# Mutations in a minibinder against a RusA family endodeoxyribonuclease

The target is a RusA family crossover junction endodeoxyribonuclease.

Target sequence: MKQVIQGTCPSKSNCYRIGTKGLFKTAALTRYENMFYIQCNHYRNRNITDYFELHVDVFYPNQRADLDNSLKIVLDCLQKVKAIKNDNKCVKIVAQKFLDAKEPRIEFQLIEV

Starting binder: DEINEDIIEFIGEQYDDMREKIKGNGDDGMSKEEKREMVENFLLMVEEFIKWLKKNEEREKNQ

Here is the predicted structure of the unmutated complex.
Amino acid sequence: MKQVIQGTCPSKSNCYRIGTKGLFKTAALTRYENMFYIQCNHYRNRNITDYFELHVDVFYPNQRADLDNSLKIVLDCLQKVKAIKNDNKCVKIVAQKFLDAKEPRIEFQLIEV
Amino acid sequence: DEINEDIIEFIGEQYDDMREKIKGNGDDGMSKEEKREMVENFLLMVEEFIKWLKKNEEREKNQ
Repeated sequence: MKQVIQGTCPSKSNCYRIGTKGLFKTAALTRYENMFYIQCNHYRNRNITDYFELHVDVFYPNQRADLDNSLKIVLDCLQKVKAIKNDNKCVKIVAQKFLDAKEPRIEFQLIEV
Repeated sequence: DEINEDIIEFIGEQYDDMREKIKGNGDDGMSKEEKREMVENFLLMVEEFIKWLKKNEEREKNQ
């Protein structure tokens, strides 16, 4: 069953900024992570500890975006919502990039190996 | 589907984090504009939770 998360993953350059005391998350990344937590009903607290595969479709609005950056954000969000314990257990990623200006989103599932 | 107590706890954690950073407890490198953005992000998260609650009520009625 695929989980849907509405919204657009921020670009690589819009995830962190350098402040006087180190790296800080941007407002865009924080907003995406918070929305991810609230929407991730299927996988929140699933606590997958073994190896897994990520299968994800990313629907971008009108921008050329790096698919690999979105994958890193998704994996970080999956740890934050406690769907997975650690992203180093991800052994396979199947990802596709789509354009959908009306409904930017991701659709994904986790497959335990 | 149920009202997820984990979401409420998560919102509380984000409130606590926002409050600590606005007070300047810890590394204080945030501008006034950055502090305002933190408050705005918190409020948007609460709005999304309200939308989530409304969708959950509609699903339960349609089951």

All structures here are predicted, and every outcome comes from scoring their interfaces, not from measurement.

## p.Phe10Met + p.Asn41His + p.Glu48Ile

This mutant ranks far lower than the starting design, the initial reference, and has no reliable binding pose. In the reference, binder Phe10 packs against target Asn34 and Tyr37, binder Asn41 hydrogen-bonds to the backbone of target Ala27, and binder Glu48 to target Gln39. Any of these may have been disrupted.

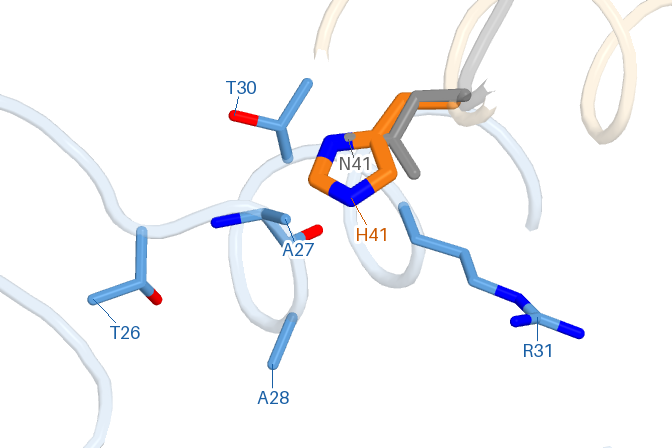
Binder p.Asn41His overlaid on the reference pose near target Ala27 and Arg31, with the old side chain gray, the new one orange and target residues blue. Here and below, any dashes link polar atoms that lie close in one sampled model; the discussion ignores those that don't recur across predictions.

## p.Ile7Tyr + p.Gly29Thr + p.Met45His + p.Trp52Asp

The modelled interface deteriorates sharply, leaving the binder's placement uncertain. In the reference, binder Ile7 rests on target Arg44, Met45 on target Asn34 and Ile38, and Trp52 on target Asn41, while Gly29 only grazes the target. Losing nonpolar surface at 45 and 52 is a plausible cause.

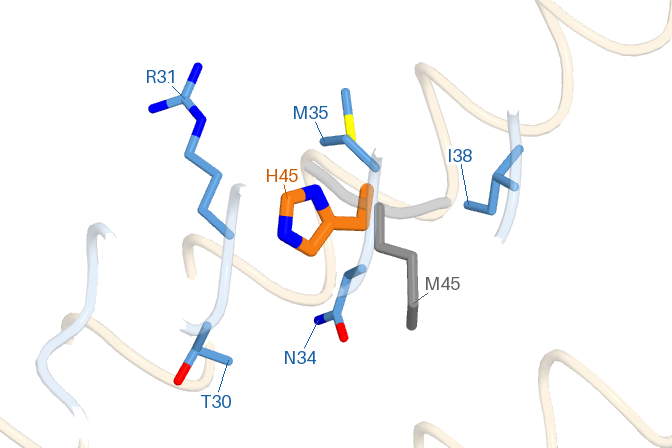
Binder p.Met45His overlaid on the reference pose near target Asn34 and Ile38.

## p.Gly29Thr + p.Asn41Asp + p.Glu48Ile

Predicted affinity is much lower, and no dependable pose emerges. Isoleucine cannot make the hydrogen bond from binder Glu48 to target Gln39, and aspartate lacks the hydrogen-bond donor of binder Asn41. Threonine may also restrict the binder's loop, so the cause is unresolved.

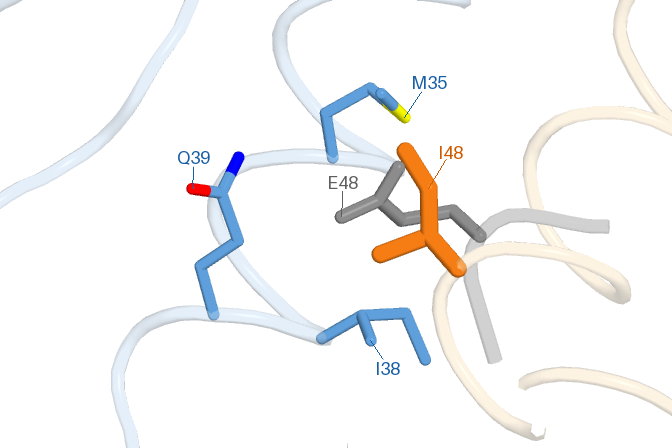
Binder p.Glu48Ile with target Met35, Ile38 and Gln39.

## p.Asp6Ile + p.Gln14Val + p.Glu34Ile + p.Glu48Lys

The mutant is far inferior by the score and cannot be placed with confidence. It removes three binder acids: Asp6, which hydrogen-bonds to target Asn45; Glu34, which forms a salt bridge with target Arg17; and Glu48. Such a charge shift probably suits this arginine-rich surface poorly. Binder Gln14 makes only marginal contact in the reference.

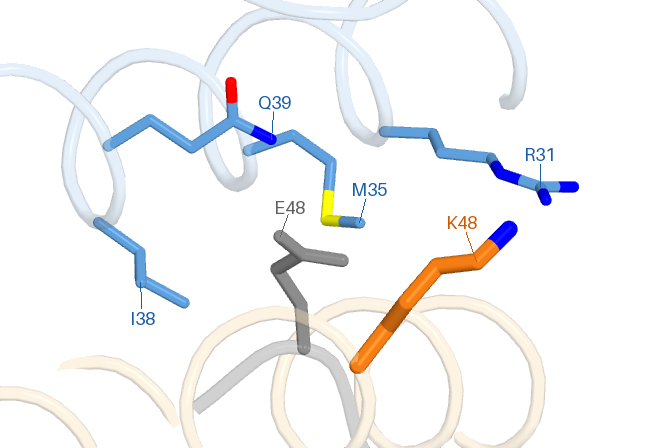
Binder p.Glu48Lys overlaid on the reference pose near target Arg31, Met35, Ile38 and Gln39.

## p.Glu34Ile + p.Asn41His + p.Met45Ile

This combination ranks much lower, with no trustworthy pose. All three sites lie on the binder's second helix. Isoleucine at 34 cannot pair with target Arg17, histidine adds bulk at 41, and branched isoleucine may fit against target Ile38 less well than flexible Met45.

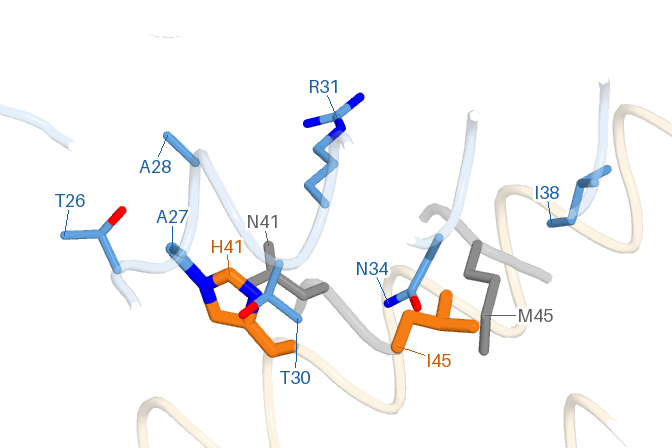
Binder p.Asn41His + p.Met45Ile with target Ala27, Arg31, Asn34 and Ile38.

## p.Phe10Tyr + p.Asp27Glu + p.Asp28Glu

The modelled interface improves, and this mutant becomes the reference. On the binder's first helix, Tyr10 keeps the ring's packing against target Asn34 and Tyr37, adds a hydrogen bond to Asn34 and reaches target Lys80. In the binder's loop, the longer Glu28 settles against target Thr20, and Glu27 just reaches target Lys21. Each mutation extends a side chain while retaining its character, though their contributions cannot be separated.

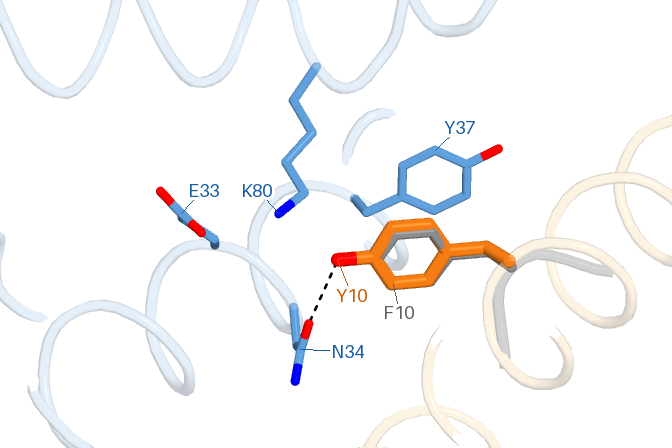
Binder p.Phe10Tyr with target Glu33, Asn34, Tyr37 and Lys80.

## p.Lys32Thr

The ranking is essentially unchanged, and the mutation is not kept. Neither lysine nor threonine at this site on the binder's second helix makes steady contact with the target, which probably explains the tolerance.

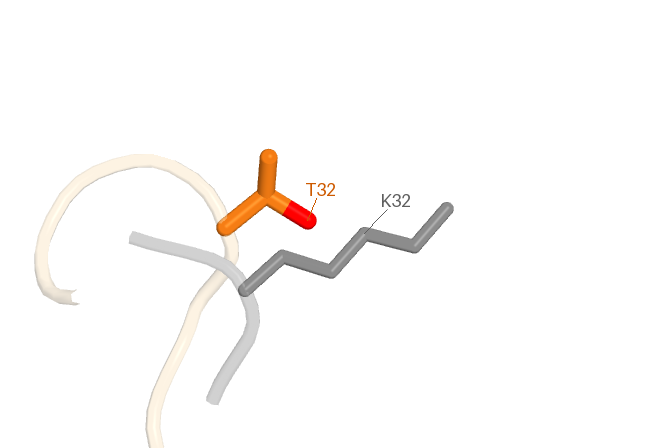
Binder p.Lys32Thr, with no target residue near enough to draw.

## p.Ile7Trp + p.Tyr10Gln + p.Asn41Met

By the score this mutant is greatly inferior, and its pose is unreliable. Glutamine removes the binder ring lying against target Tyr37, while tryptophan may crowd the place of binder Ile7 by target Ile38 and Arg44. Methionine cannot reproduce the hydrogen bond that binder Asn41 now makes to target Arg31.

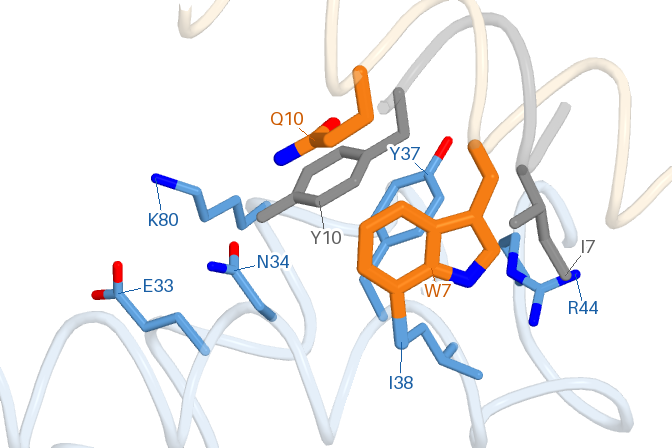
Binder p.Tyr10Gln + p.Ile7Trp with target Asn34, Tyr37, Ile38 and Arg44.

## p.Glu37Ile + p.Asn41Glu + p.Phe49Glu

Predicted affinity falls steeply, with no convincing pose. In the reference, binder Glu37 lies against target Ala27, and binder Phe49 only brushes target Ile38. Glutamate at 41 might in principle pair with target Arg31, but any benefit is unseen in a mutant that also puts charge at a hydrophobic position.

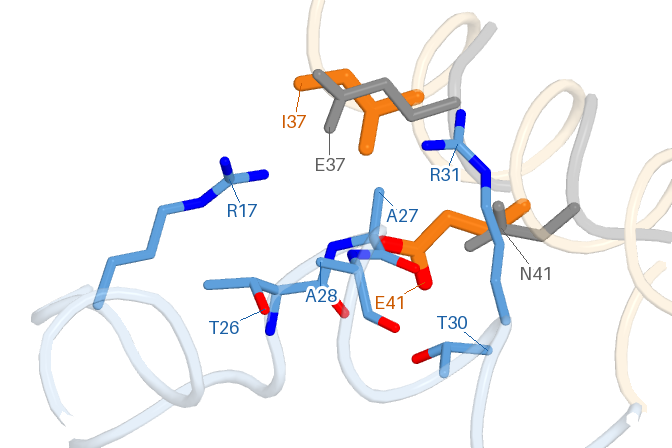
Binder p.Asn41Glu + p.Glu37Ile overlaid on the reference pose near target Arg17, Ala27 and Arg31.

## p.Asp6Leu

This single mutation ranks far lower. Binder Leu6 packs against target Tyr37 and Arg44 but loses aspartate's hydrogen bond to target Asn45, and the pose shifts. Binder Glu34 and Glu37 gain contacts around target Thr20 and Phe24, while binder Ile7, Tyr10 and Glu48 lose their packing on target Arg44, Lys80 and Ile38, respectively. Aspartate appears to help position the binder in a way that nonpolar packing does not.

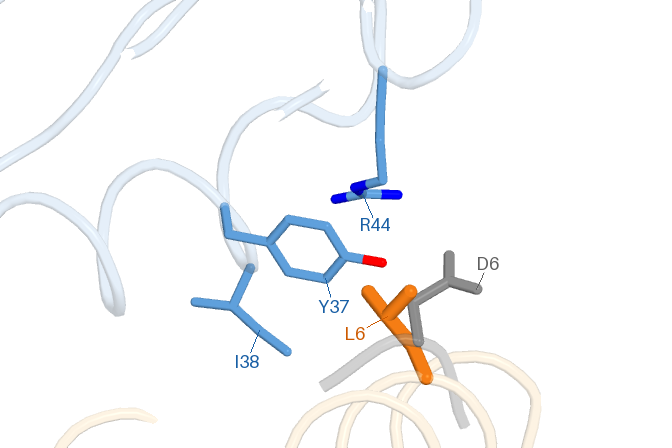
Binder p.Asp6Leu, with the old binder overlaid on the new pose, near target Tyr37, Ile38 and Arg44.

## p.Tyr10Arg + p.Glu28Leu + p.Asn41Asp

The modelled interface deteriorates severely, and no pose is credible. Arginine replaces the binder's aromatic ring with a positive charge near target Lys80, which may repel it. The mutant also alters the binder residues contacting target Thr20 and Arg31, so no single cause is established.

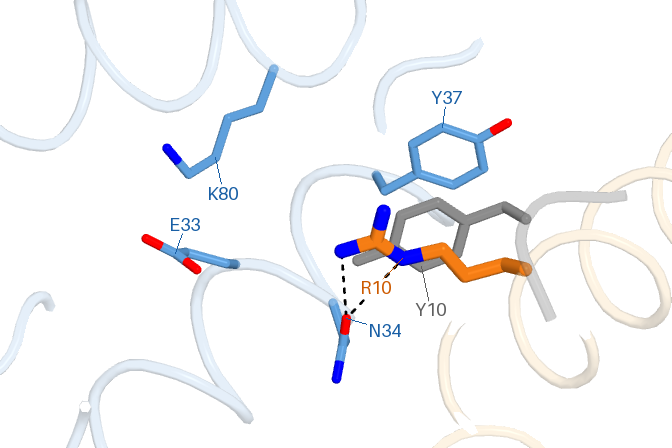
Binder p.Tyr10Arg with target Glu33, Asn34, Tyr37 and Lys80.

## p.Glu27Leu + p.Glu28Arg + p.Asn41Tyr + p.Met45Gly

This mutant ranks well below the reference and lacks a reliable pose. The binder's loop loses two acids near target Thr20 and Lys21, and position 41 gains a large ring. Glycine removes the packing of binder Met45 on target Asn34 and Ile38 and may also destabilize the helix.

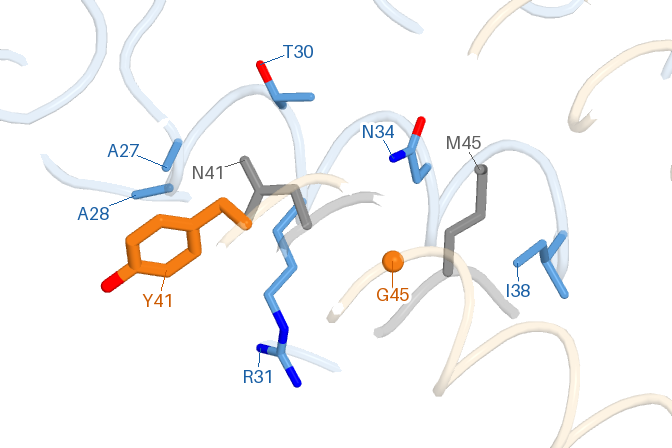
Binder p.Asn41Tyr + p.Met45Gly with target Ala27, Arg31, Asn34 and Ile38.

## p.Asn41Ala

The mutant is superior by the score and becomes the reference. Binder Ala41 gives up the hydrogen bond to target Arg31 but still packs against it. Binder Met38 gains contacts with target Phe24, Thr26 and Ala27, although binder Trp52 loses its packing on target Asn41. A small, helix-favoring residue probably lets the second helix seat better. This fits the poor results with His, Asp, Met, Glu and Tyr here, though each came with other mutations.

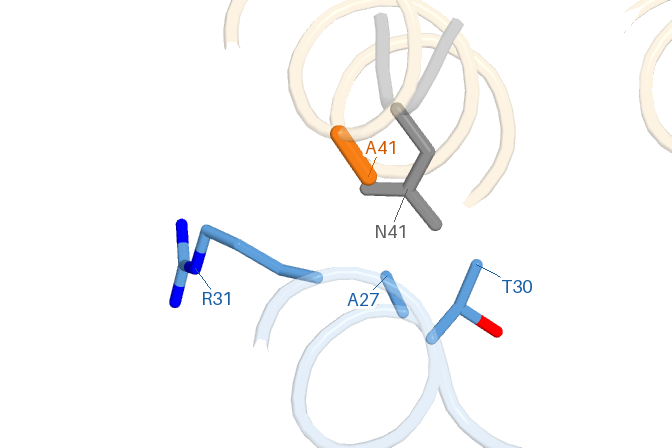
Binder p.Asn41Ala with target Ala27, Thr30 and Arg31.

## p.Met30Glu + p.Leu44Trp + p.Trp52Ile

Predicted affinity is far lower. Binder Trp44 adds target Met35 to leucine's contact with target Arg31, but binder Glu30 loses methionine's packing on target Phe24, and binder Ile52 cannot hydrogen-bond to target Asn41. Binder Lys21 also leaves target Phe24, and binder Met38 leaves target Thr26 and Ala27. These losses seem to outweigh the added packing.

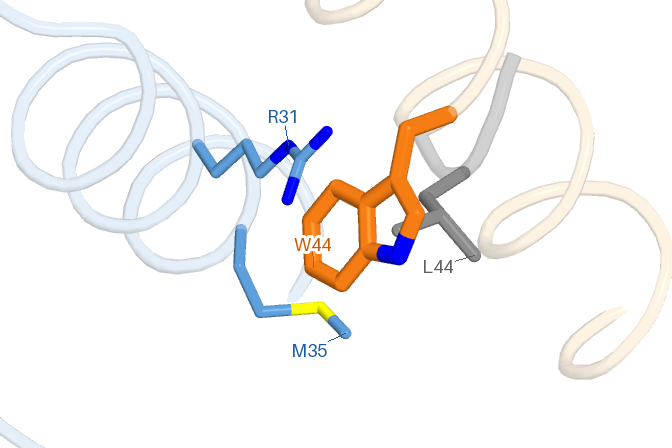
Binder p.Leu44Trp with target Arg31 and Met35.

## p.Ile3Gln + p.Lys23Ser + p.Leu43Ile + p.Trp52Phe

This mutant ranks higher, and all four mutations pass into the reference. Binder Gln3 hydrogen-bonds to target Arg44, where isoleucine had no steady contact, and binder Asp6 gains a hydrogen bond to target Tyr37. Binder Phe52 loses tryptophan's hydrogen bond to target Asn41 and only skims the surface, while positions 23 and 43 still have no steady contact. The new bonds on the first helix are a likely, though unisolated, source of the gain.

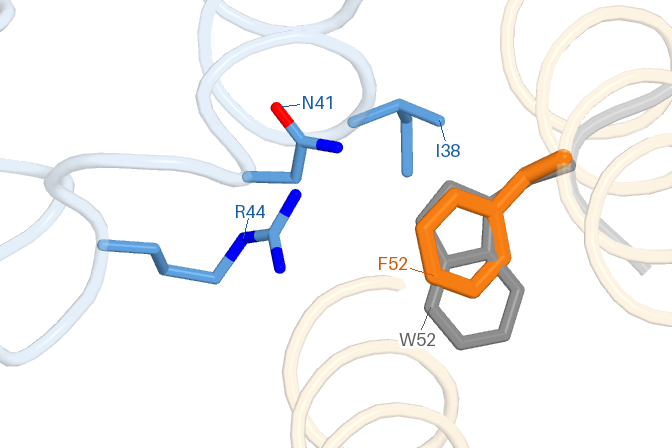
Binder p.Trp52Phe with target Ile38, Asn41 and Arg44.

## p.Ile8Lys + p.Met38Glu + p.Leu44Asp

The modelled interface deteriorates. Binder Asp44 forms a salt bridge with target Arg31, and binder Glu38 hydrogen-bonds to the backbone of target Ala27, but methionine's packing on target Phe24 and Thr26 is gone. Binder Glu27 and Glu28 also lose bonds to target Lys21 and Arg17, and binder Lys21 leaves target Phe24. Binder position 8 has no steady contact either way. The new polar bonds apparently do not repay these losses.

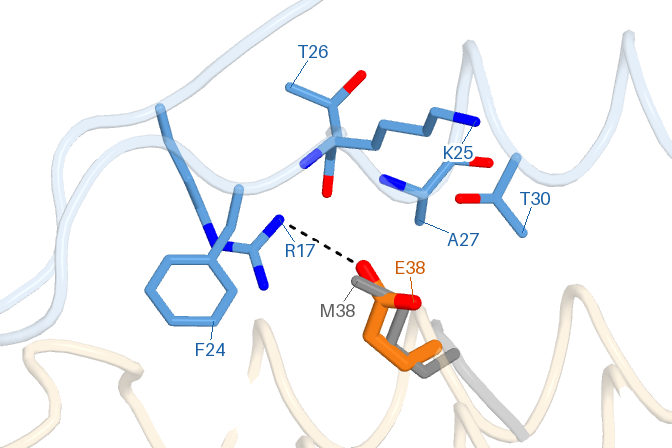
Binder p.Met38Glu with target Phe24, Thr26 and Ala27.

## p.Phe49Gln

This mutant is far inferior by the score and yields no dependable pose. Binder Phe49 only grazes target Ile38, so its contacts do not explain the result. The ring may instead support the packing between the binder's helices, which would also fit the outcome of the mutant carrying glutamate here.

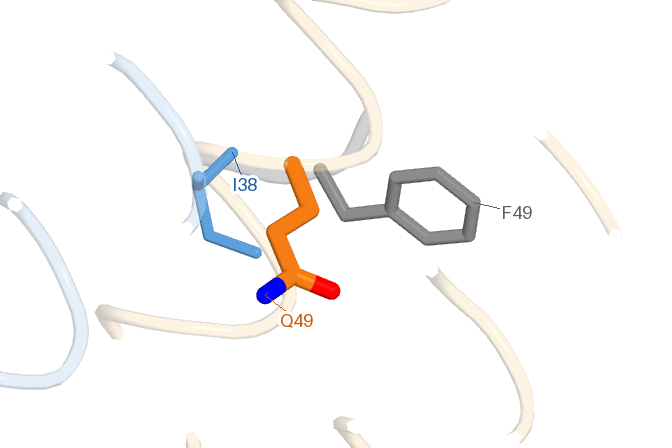
Binder p.Phe49Gln overlaid on the reference pose near target Ile38.

## Final design and target preferences

The best design carries p.Ile3Gln + p.Phe10Tyr + p.Lys23Ser + p.Asp27Glu + p.Asp28Glu + p.Asn41Ala + p.Leu43Ile + p.Trp52Phe. It ranks far higher than the start, and its interface is predicted with confidence.

Final binder: DEQNEDIIEYIGEQYDDMREKISGNGEEGMSKEEKREMVEAFILMVEEFIKFLKKNEEREKNQ

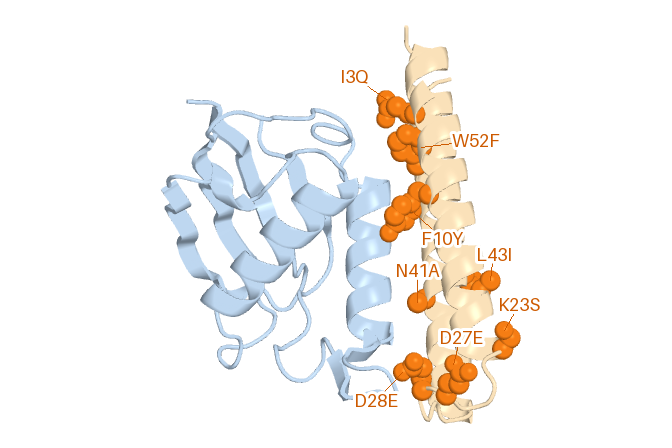
The final complex, with the target pale blue, the binder pale orange and side chains that differ from the start as orange spheres.

On the binder's first helix, the predictions favor hydrogen-bonding residues at 3 and 6, facing target Arg44, Tyr37 and Asn45. Binder Ile7 packs on target Ile38 and Arg44, and Tyr10 offers both a ring and a hydroxyl to the site at target Asn34 and Tyr37.

Around target Arg17, Thr20 and Lys21, they favor glutamates at binder 27, 28 and 34. Target Phe24 appears to want nonpolar cover, supplied by binder Met30 and Met38. Along the second helix, the favored pattern is a small Ala41 with Leu44 against target Arg31, Met45 against target Ile38, and Glu48 bonded to target Gln39.

Single mutations argue most directly against leucine at binder 6 and glutamine at 49. Combined mutants also suggest avoiding bulk at 41, removal of the interface acids, and trading nonpolar packing for charged contacts.